Substitutions in a minibinder directed at a PadR family regulator

The starting design was a 63-residue, three-helix minibinder modelled against a PadR family transcriptional regulator from Actinomycetota.

Target sequence: MTGDPLPKLPATAWAVLGLLSFPGERSGYDLKKWADASLRFFYWSPALSQIYSELKRLEQLGFAVSRIASQDELRNKRLYRITDSGQEALAAWARETPAGPPVLKHGVALRVWLGHLSEPEELRKTLVEHRDYAASTLVEVRASEDTAQDRWPFPALVLKWSERYWQAERDLADGMLADLEDLYRKREGEAAG

Starting binder sequence: FDEEDAELYTPDQLALLYILQMGDRFVENNPDMTEEQANEYADELVDLFDAGDFEGIIEILSQ

In silico complex, binder last:
């Protein structure tokens, strides 16, 4: 009933319910693949164990149901789908729970901030590895965006946002590398002087 | 698993999560396992847990 307060659930439960809210029936592994191809780039992709644990809770709450589908003669596959009450709860959660500002905990920036504790080559390696990771992630985001753009308009919008974010991560890493090299060059010039 | 959400888990939910995490390690140790086999493995653990079949759970996790 619409008058009931929202259940208090962990963030992972709402994320799994969100993954179920797209049309179709899905196994837990299908949900993991969707999370890896979408949520991972701007939020996080829950572990498969967490997905299955939350699916059980969501069924107990009546927010999800499942059925057994034959995959072949020897194997069955449990497929989950969101219920009407699950859709209502998720919509209410999305509407009523403040999104809040993002909190940036950027480990690479923290390592440079602590750079007085590091050898120059250690920081260079850290920044190069992050730049390469961002570049690789950007390729994956673009592939997911191409897949989603004609099927799931709202995920496609967020994937476009994620493309811009990972472009920025790559560009910031390159910029930090250049700034770091300028810093080291100045420090060597001062020591030589 | 978010520690800030820890109080939102019942003992049964934590037990199931632990069992499924042990199953994740088994799947990781068997790289030849197909997607369908990995999914069936997780589904079977959930079903055994719901039935209270702890001998069945131990048998699967001991492989």
């Amino acid at each position: 009933m619409t008058g009931d307060p929202l259940p208090k659930l962990p963030a992972t439960a709402w994320a799994v319910l969100g993954l179920l809210s797209f049309p179709g029936e899905r196994s837990g592994y299908d949900l993991k693949k969707w999370a890896d191809a979408s949520l991972r780039f701007f939020y996080w992709s829950p572990a498969l164990s967490q997905i299955y644990s939350e699916l059980k809770r969501l069924e107990q709450l009546g927010f999800a149901v499942s059925r057994i589908a034959s995959q072949d003669e020897l194997r069955n596959k449990r497929l989950y789908r969101i219920t009407d009450s699950g859709q209502e709860a998720l919509a209410a959660w999305a509407r009523e729970t403040p999104a809040g500002p993002p909190v940036l905990k950027h480990g690479v920036a923290l390592r440079v901030w602590l750079g007085h504790l590091s050898e120059p080559e250690e920081l260079r390696k850290t920044l190069v590895e992050h730049r390469d990771y961002a570049a690789s992630t950007l390729v994956e985001v673009r592939a997911s965006e191409d897949t989603a753009q004609d099927r799931w308009p709202f995920p496609a919008l967020v994937l476009k946002w994620s493309e811009r974010y990972w472009q920025a991560e790559r560009d910031l890493a390159d910029g930090m590398l250049a700034d770091l090299e300028d810093l080291y060059r100045k420090r060597e010039g001062e020591a030589a002087g | 698993f978010d520690e800030e959400d820890a109080e939102l888990y019942t003992p049964d939910q934590l037990a199931l999560l632990y069992i499924l995490q042990m199953g994740d390690r088994f799947v990781e140790n068997n790289p030849d396992m197909t997607e369908e086999q990995a999914n069936e493995y997780a589904d079977e653990l959930v079903d055994l847990f719901d039935a209270g079949d702890f001998e069945g759970i131990i048998e699967i996790l001991s492989q």

Binder helix 1 and the following loop lay against target residues K8 to A11. Helix 2 laid three leucines along the target helix bearing S49, Y52, S53 and K56. Helix 3 met target Y29 and Y52 and paired acidic side chains with target K33, K56, R75 and R78.

All structures and binding effects described here were predicted, and none was determined experimentally. Each candidate was made from, and compared with, the best design up to that point, termed the parent sequence.

(1) When edited by L8A/E36I, the binder was predicted to bind the target less strongly. Binder L8 had rested against target K8, L9 and P10, with a backbone hydrogen bond to target R57, and binder E36 had hydrogen-bonded to target Q71. The candidate could not be placed reliably. Alanine offers less packing surface and isoleucine has no polar group, so either substitution could have contributed.

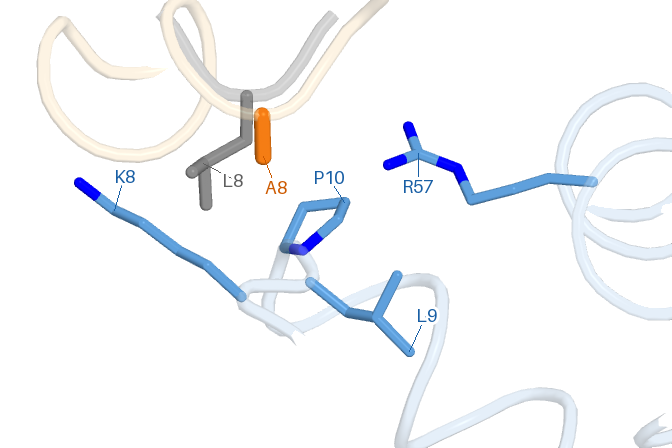
L8A beside target K8, L9, P10 and R57, with the old side chain in gray, the new one in orange and target residues in blue. Only one of the repeated predictions is pictured each time, with dashes for its possible hydrogen bonds; the description keeps to bonds found in a majority of the models.

(2) Judged against the parent sequence, L16E/N39L diminished predicted binding. Binder L16 had lain against target K56, while binder N39 had hydrogen-bonded to target Y52 and the backbone of target Y29. No dependable binding geometry emerged. Replacing a nonpolar contact with a charge and removing a hydrogen-bonding amide were both plausible costs.

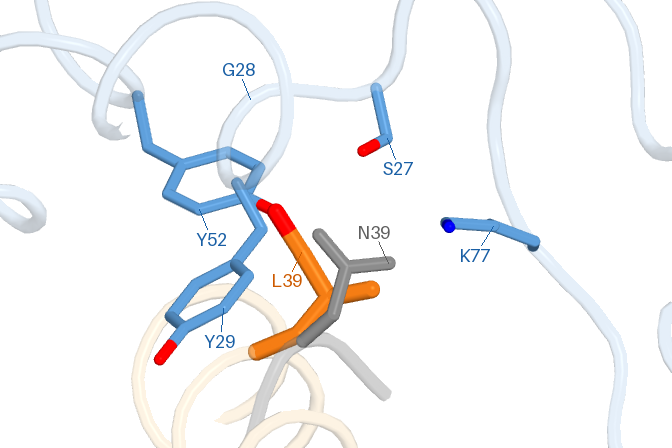
N39L near target G28, Y29 and Y52.

(3) With D5E, the modelled association with the target seemed to hold. Like aspartate, glutamate touched target P10 and hydrogen-bonded to the backbone of target A11, suggesting that the site had room for an extra methylene group. The substitution was not retained at this step.

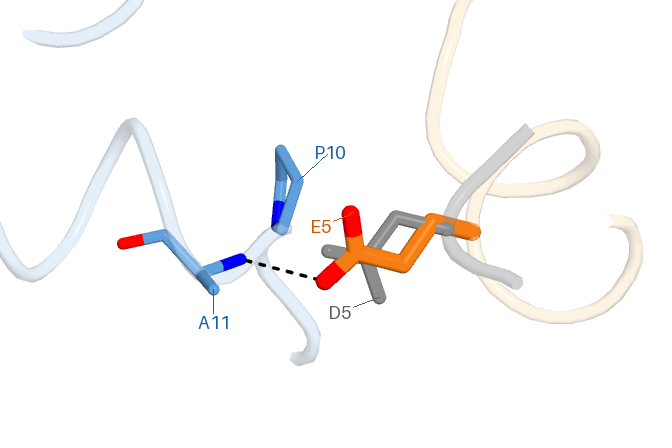
D5E beside target P10 and A11.

(4) Y9L/Q21L was evaluated for its effect on binding, and the prediction was unfavorable. Y9, in a binder loop, had contacted target P10 and hydrogen-bonded to target E54, whereas binder Q21 had only grazed target S49. Loss of the tyrosine ring and hydroxyl seemed the likelier cause, but the substitutions were not separated and the candidate's placement was uncertain.

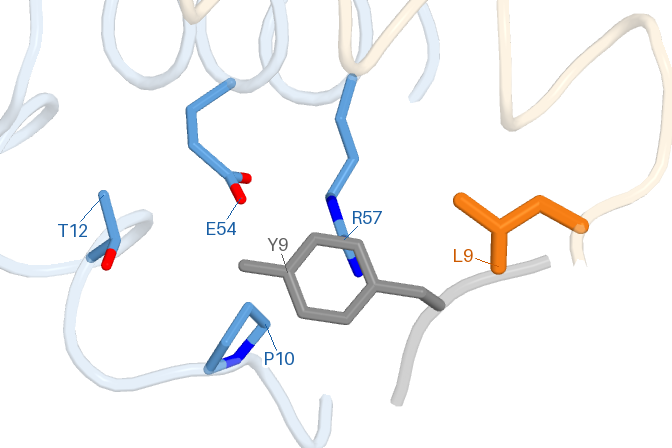
Y9L laid onto the parent's pose, with target P10, T12, E54 and R57.

(5) Carrying L8G/Q13E, the binder was expected to bind less strongly. Binder L8 had covered target K8 to P10, and binder Q13 had leaned on target R57. Glycine removes the side chain and tends to loosen helices, which may have outweighed any attraction between the new glutamate and that arginine. Without a reliable pose, the new contacts could not be assessed.

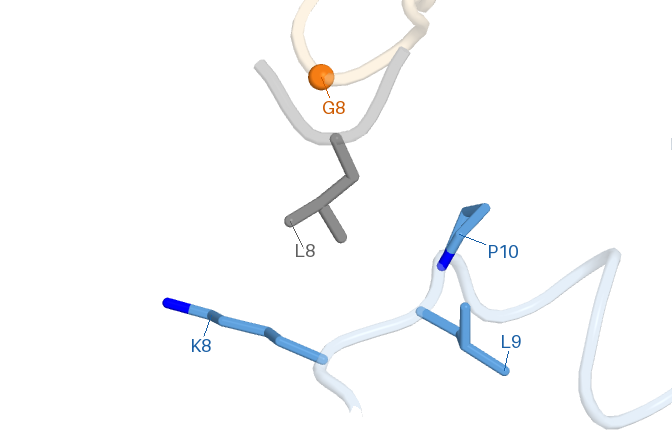
L8G laid onto the parent's pose, with target K8, L9 and P10.

(6) Relative to the parent sequence, L20V/E35V reduced computed binding. L20, in binder helix 2, had sat among target S49, Y52 and S53, and E35, in helix 3, had touched target Y29 and formed a salt bridge with target K33. The candidate found no well-defined position. Valine is shorter than leucine, less suited to helices and unable to pair with lysine, so both sites may have suffered.

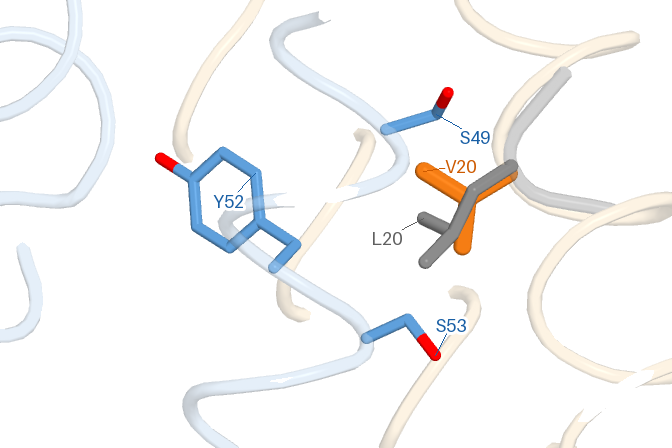
L20V among target S49, Y52 and S53.

(7) With Q37L/E40K, the predicted association appeared unchanged. In binder helix 3, Q37 had brushed target R75 and E40 had formed a salt bridge with it. Afterward L37 made no persistent contact and K40 only skimmed target L74. That salt bridge therefore seemed dispensable, as solvent-exposed ion pairs often are. The parent sequence was kept.

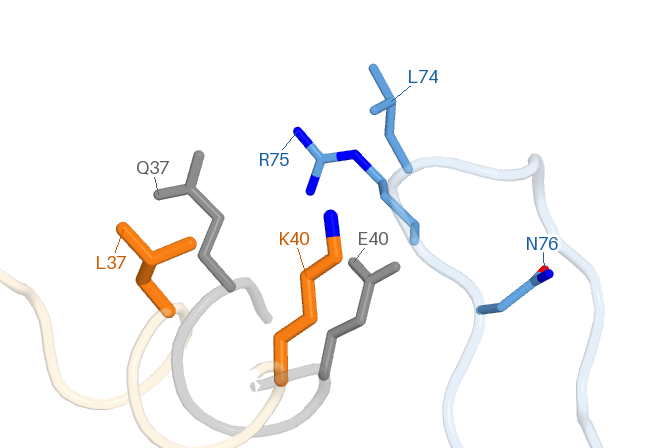
Q37L/E40K near target L74, R75 and N76.

(8) L20E/D50F was assessed, and its predicted effect on binding was unfavorable. It put a carboxylate where binder L20 had fitted against target S49, Y52 and S53, and removed the acid with which binder D50 had paired with target K56. No trustworthy pose was obtained. Together with candidate 6, this was consistent with a preference for leucine at binder position 20, although neither changed that position alone.

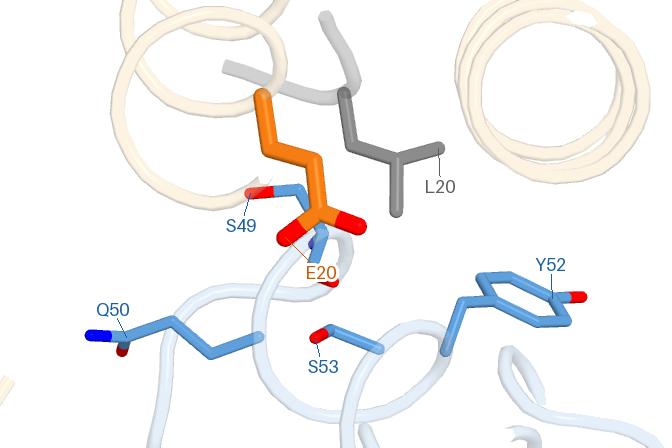
L20E among target S49, Q50, Y52 and S53.

(9) When edited by G23L, the binder was predicted to bind more strongly. Neither glycine nor leucine at this position in binder helix 2 made a lasting target contact, so direct contacts did not explain the gain. Leucine favors helices far more than glycine does and may have steadied the segment carrying binder L20 and D24. This candidate became the parent sequence.

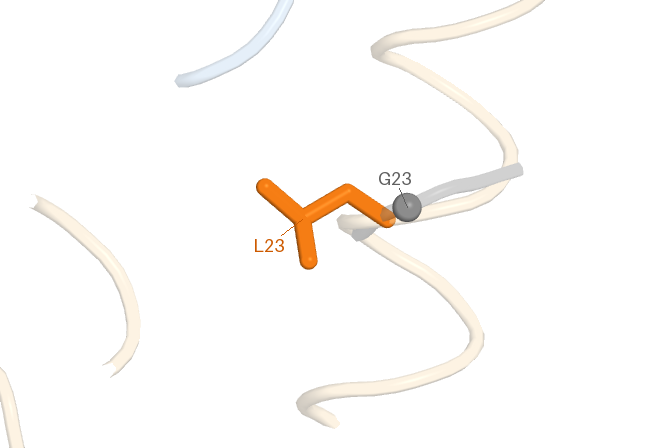
G23L, with no target residue close enough to be drawn.

(10) Judged against the new parent sequence, T10S conferred no appreciable change in predicted binding. Neither of these small hydroxyl-bearing side chains engaged the target steadily from the binder loop. Elsewhere, binder E35 came close to the similarly charged target D36, without evident cost. The substitution was not carried forward.

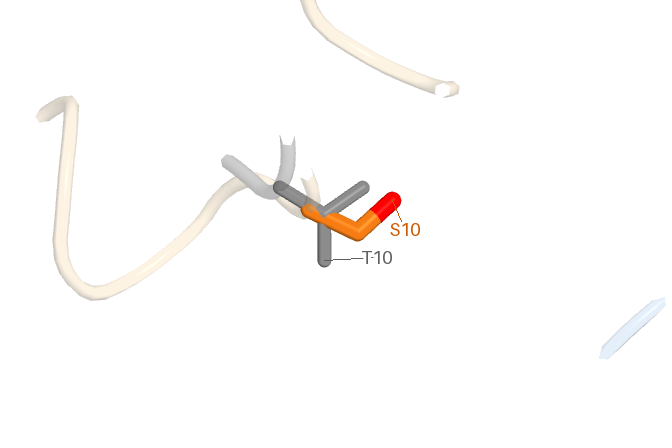
T10S, with no target residue near enough to be shown.

(11) With E35D/E36G, the computed association seemed to hold. Binder D35 stayed against target Y29, as E35 had, and added a hydrogen bond to it. Binder position 36 had no stable target contact in either this parent or the candidate, which may explain why glycine was tolerated. The parent sequence stayed as it was.

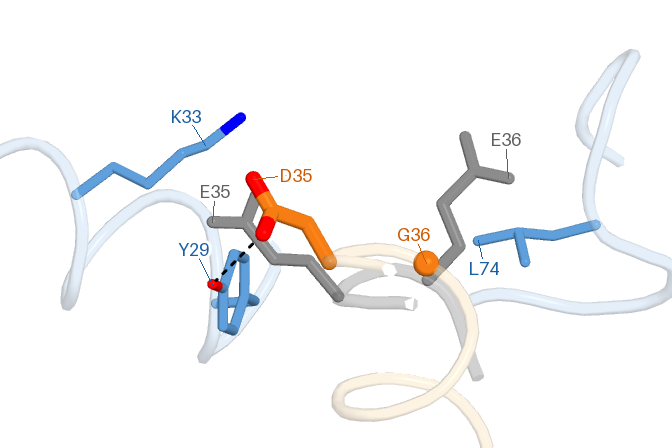
E35D/E36G near target Y29, K33 and L74.

(12) F1V/D5Q was evaluated, and the predicted effect on binding was neutral. The binder's first residue only grazed target Q50 in either form. Binder Q5 preserved the contact with target P10 and the hydrogen bond to the target A11 backbone, suggesting that an uncharged amide served as well as an acid. Neither substitution was kept.

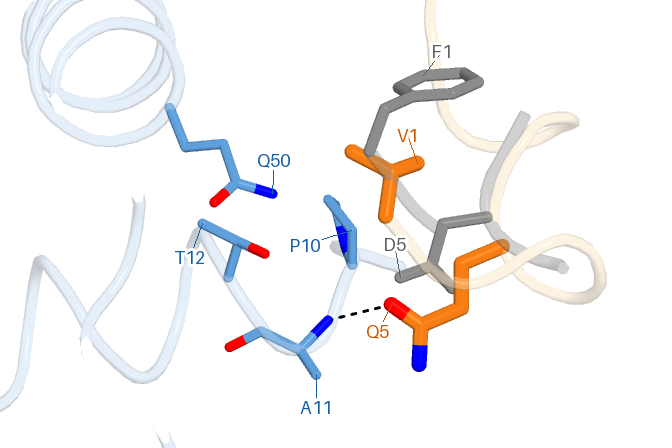
F1V/D5Q with target P10, A11, T12 and Q50.

(13) Bearing Y9P/N39D, the binder was predicted to bind less strongly. Binder P9 lost the tyrosine's contacts with target P10 and E54, and helix 1 engaged differently. Binder D5 left target P10 and A11, and binder L8 left target K8, while binder A6 reached target P10 and binder E7 formed a backbone hydrogen bond with target K8. Binder D39 kept the asparagine's bonds to target Y29 and Y52. The contacts thus pointed to the proline, although a cost from the added charge could not be excluded.

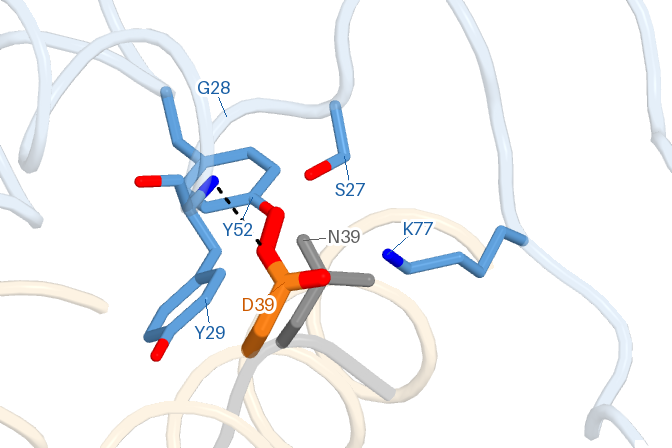
N39D near target G28, Y29, Y52 and K77.

(14) Compared with the parent sequence, Q13E/L17M weakened modelled binding. Binder E13 formed a salt bridge with target R57, which the glutamine had only brushed in this parent. However, binder L17 had nestled against target S49, Q50 and S53, whereas M17 scarcely met S53. The new ion pair apparently did not make up for the lost packing, though the two effects were not isolated.

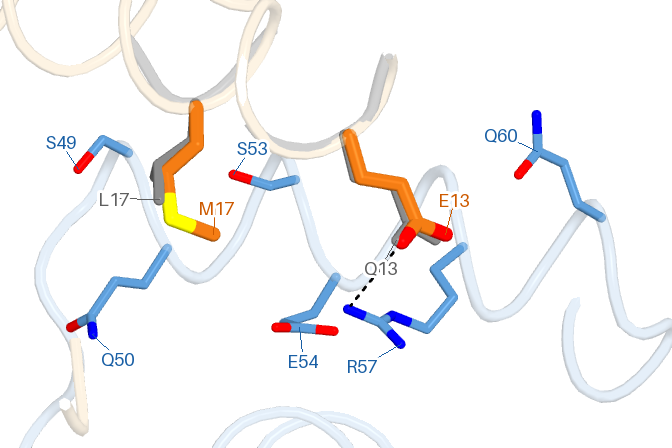
Q13E/L17M along target S49, Q50, S53 and R57.

(15) With E35K, the predicted association seemed to deteriorate. Both side chains lay against target Y29, so that contact did not account for the difference. Charge was a possible reason, since target K33 had paired with binder E35 in the starting design and could repel a lysine. The tolerance of aspartate in candidate 11 fitted this reading.

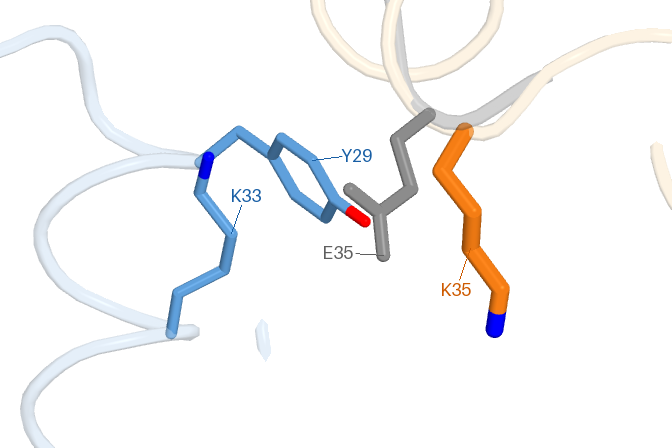
E35K beside target Y29 and K33.

(16) D5E/N39H was evaluated for its effect on binding, and the prediction was strongly favorable. Binder H39 kept the asparagine's hydrogen bonds to target Y52 and the Y29 backbone, while its packing spread from target Y29 to include K32, L48 and Y52. Binder A42 also reached target L48, although binder L17 lost target Q50 and binder E35 approached the acidic target D36. Binder E5 repeated the aspartate's contacts and had been neutral alone on an earlier parent, so histidine was the probable source of the large gain. Its ring presumably filled more space while preserving the polar bonds. Both substitutions entered the parent sequence.

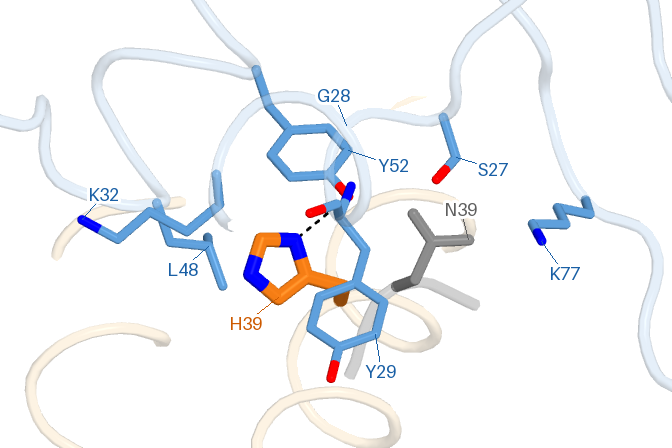
N39H among target Y29, K32, L48 and Y52.

(17) When edited by D24E/Y41Q, the binder was expected to bind more strongly. Binder D24 had hydrogen-bonded to target S49. The longer E24 kept that bond, lay against target L48 and S49, and bonded to the backbone of both. These residues begin a target helix, where free backbone NH groups suit a carboxylate. Binder L16 also gained target S53, and binder D43 gained packing with target Y52 and a hydrogen bond to target Y80. Binder position 41 made no sustained contact before or after, which pointed to D24E without excluding an indirect effect of Y41Q. Both were carried forward.

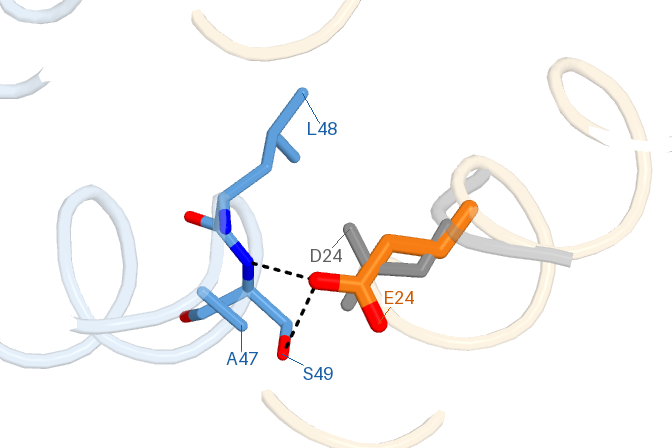
D24E beside target A47, L48 and S49.

(18) Judged against that parent sequence, A42T/D43A diminished predicted binding. Binder T42 touched target L48 and Y52 as alanine had. Binder A43 still met target Y52 but lost the aspartate's contact with target R78 and its hydrogen bond to target Y80. A backbone hydrogen bond from binder H39 to target Y52 also disappeared. The missing carboxylate, crowding by the branched threonine, or both may have been responsible, and the parent sequence was retained.

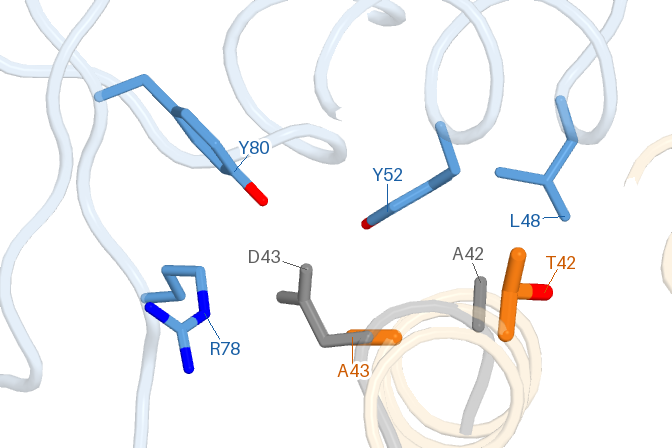
A42T/D43A with target L48, Y52, R78 and Y80.

The best design overall was candidate 17, which differed from the start by D5E/G23L/D24E/N39H/Y41Q. It was predicted to bind far better than the starting design, and its interface was modelled with confidence.

Final binder sequence: FDEEEAELYTPDQLALLYILQMLERFVENNPDMTEEQAHEQADELVDLFDAGDFEGIIEILSQ

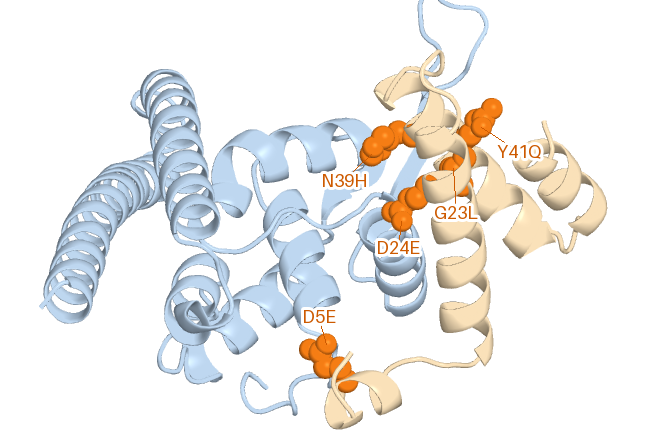
The whole final complex, with the target in pale blue, the binder in pale orange and side chains that differ from the start as orange spheres.

The predictions favored a binder that gathered closely around target L48, S49 and Y52. At binder position 39 they preferred histidine, which combined hydrogen bonding with ring packing against target Y29, K32, L48 and Y52. In binder helix 2 they favored a glutamate at 24, long enough to reach the backbone at the start of the target helix, and leucines at 16, 17 and 20 along that helix. Leucine was also preferred to glycine at 23, despite making no steady target contact.

Around this center, the favored binder kept L8 and Y9 against the target segment around P10, a small alanine at 42, and an aspartate at 43 facing target R78 and Y80. Binder D47 and D50 formed salt bridges with target R78 and K56, respectively. Binder position 5 accepted aspartate, glutamate or glutamine, position 35 accepted either acid, and positions 1, 10, 37 and 40 tolerated the replacements tried.

The predictions argued against lysine at binder position 35. They also disfavored candidates that truncated binder L8, replaced Y9, exchanged the target-facing leucines of helix 2, put a purely nonpolar side chain at 39, or removed the acid at 43 or 50. Those substitutions were all made in pairs, so the share attributable to each remained an inference.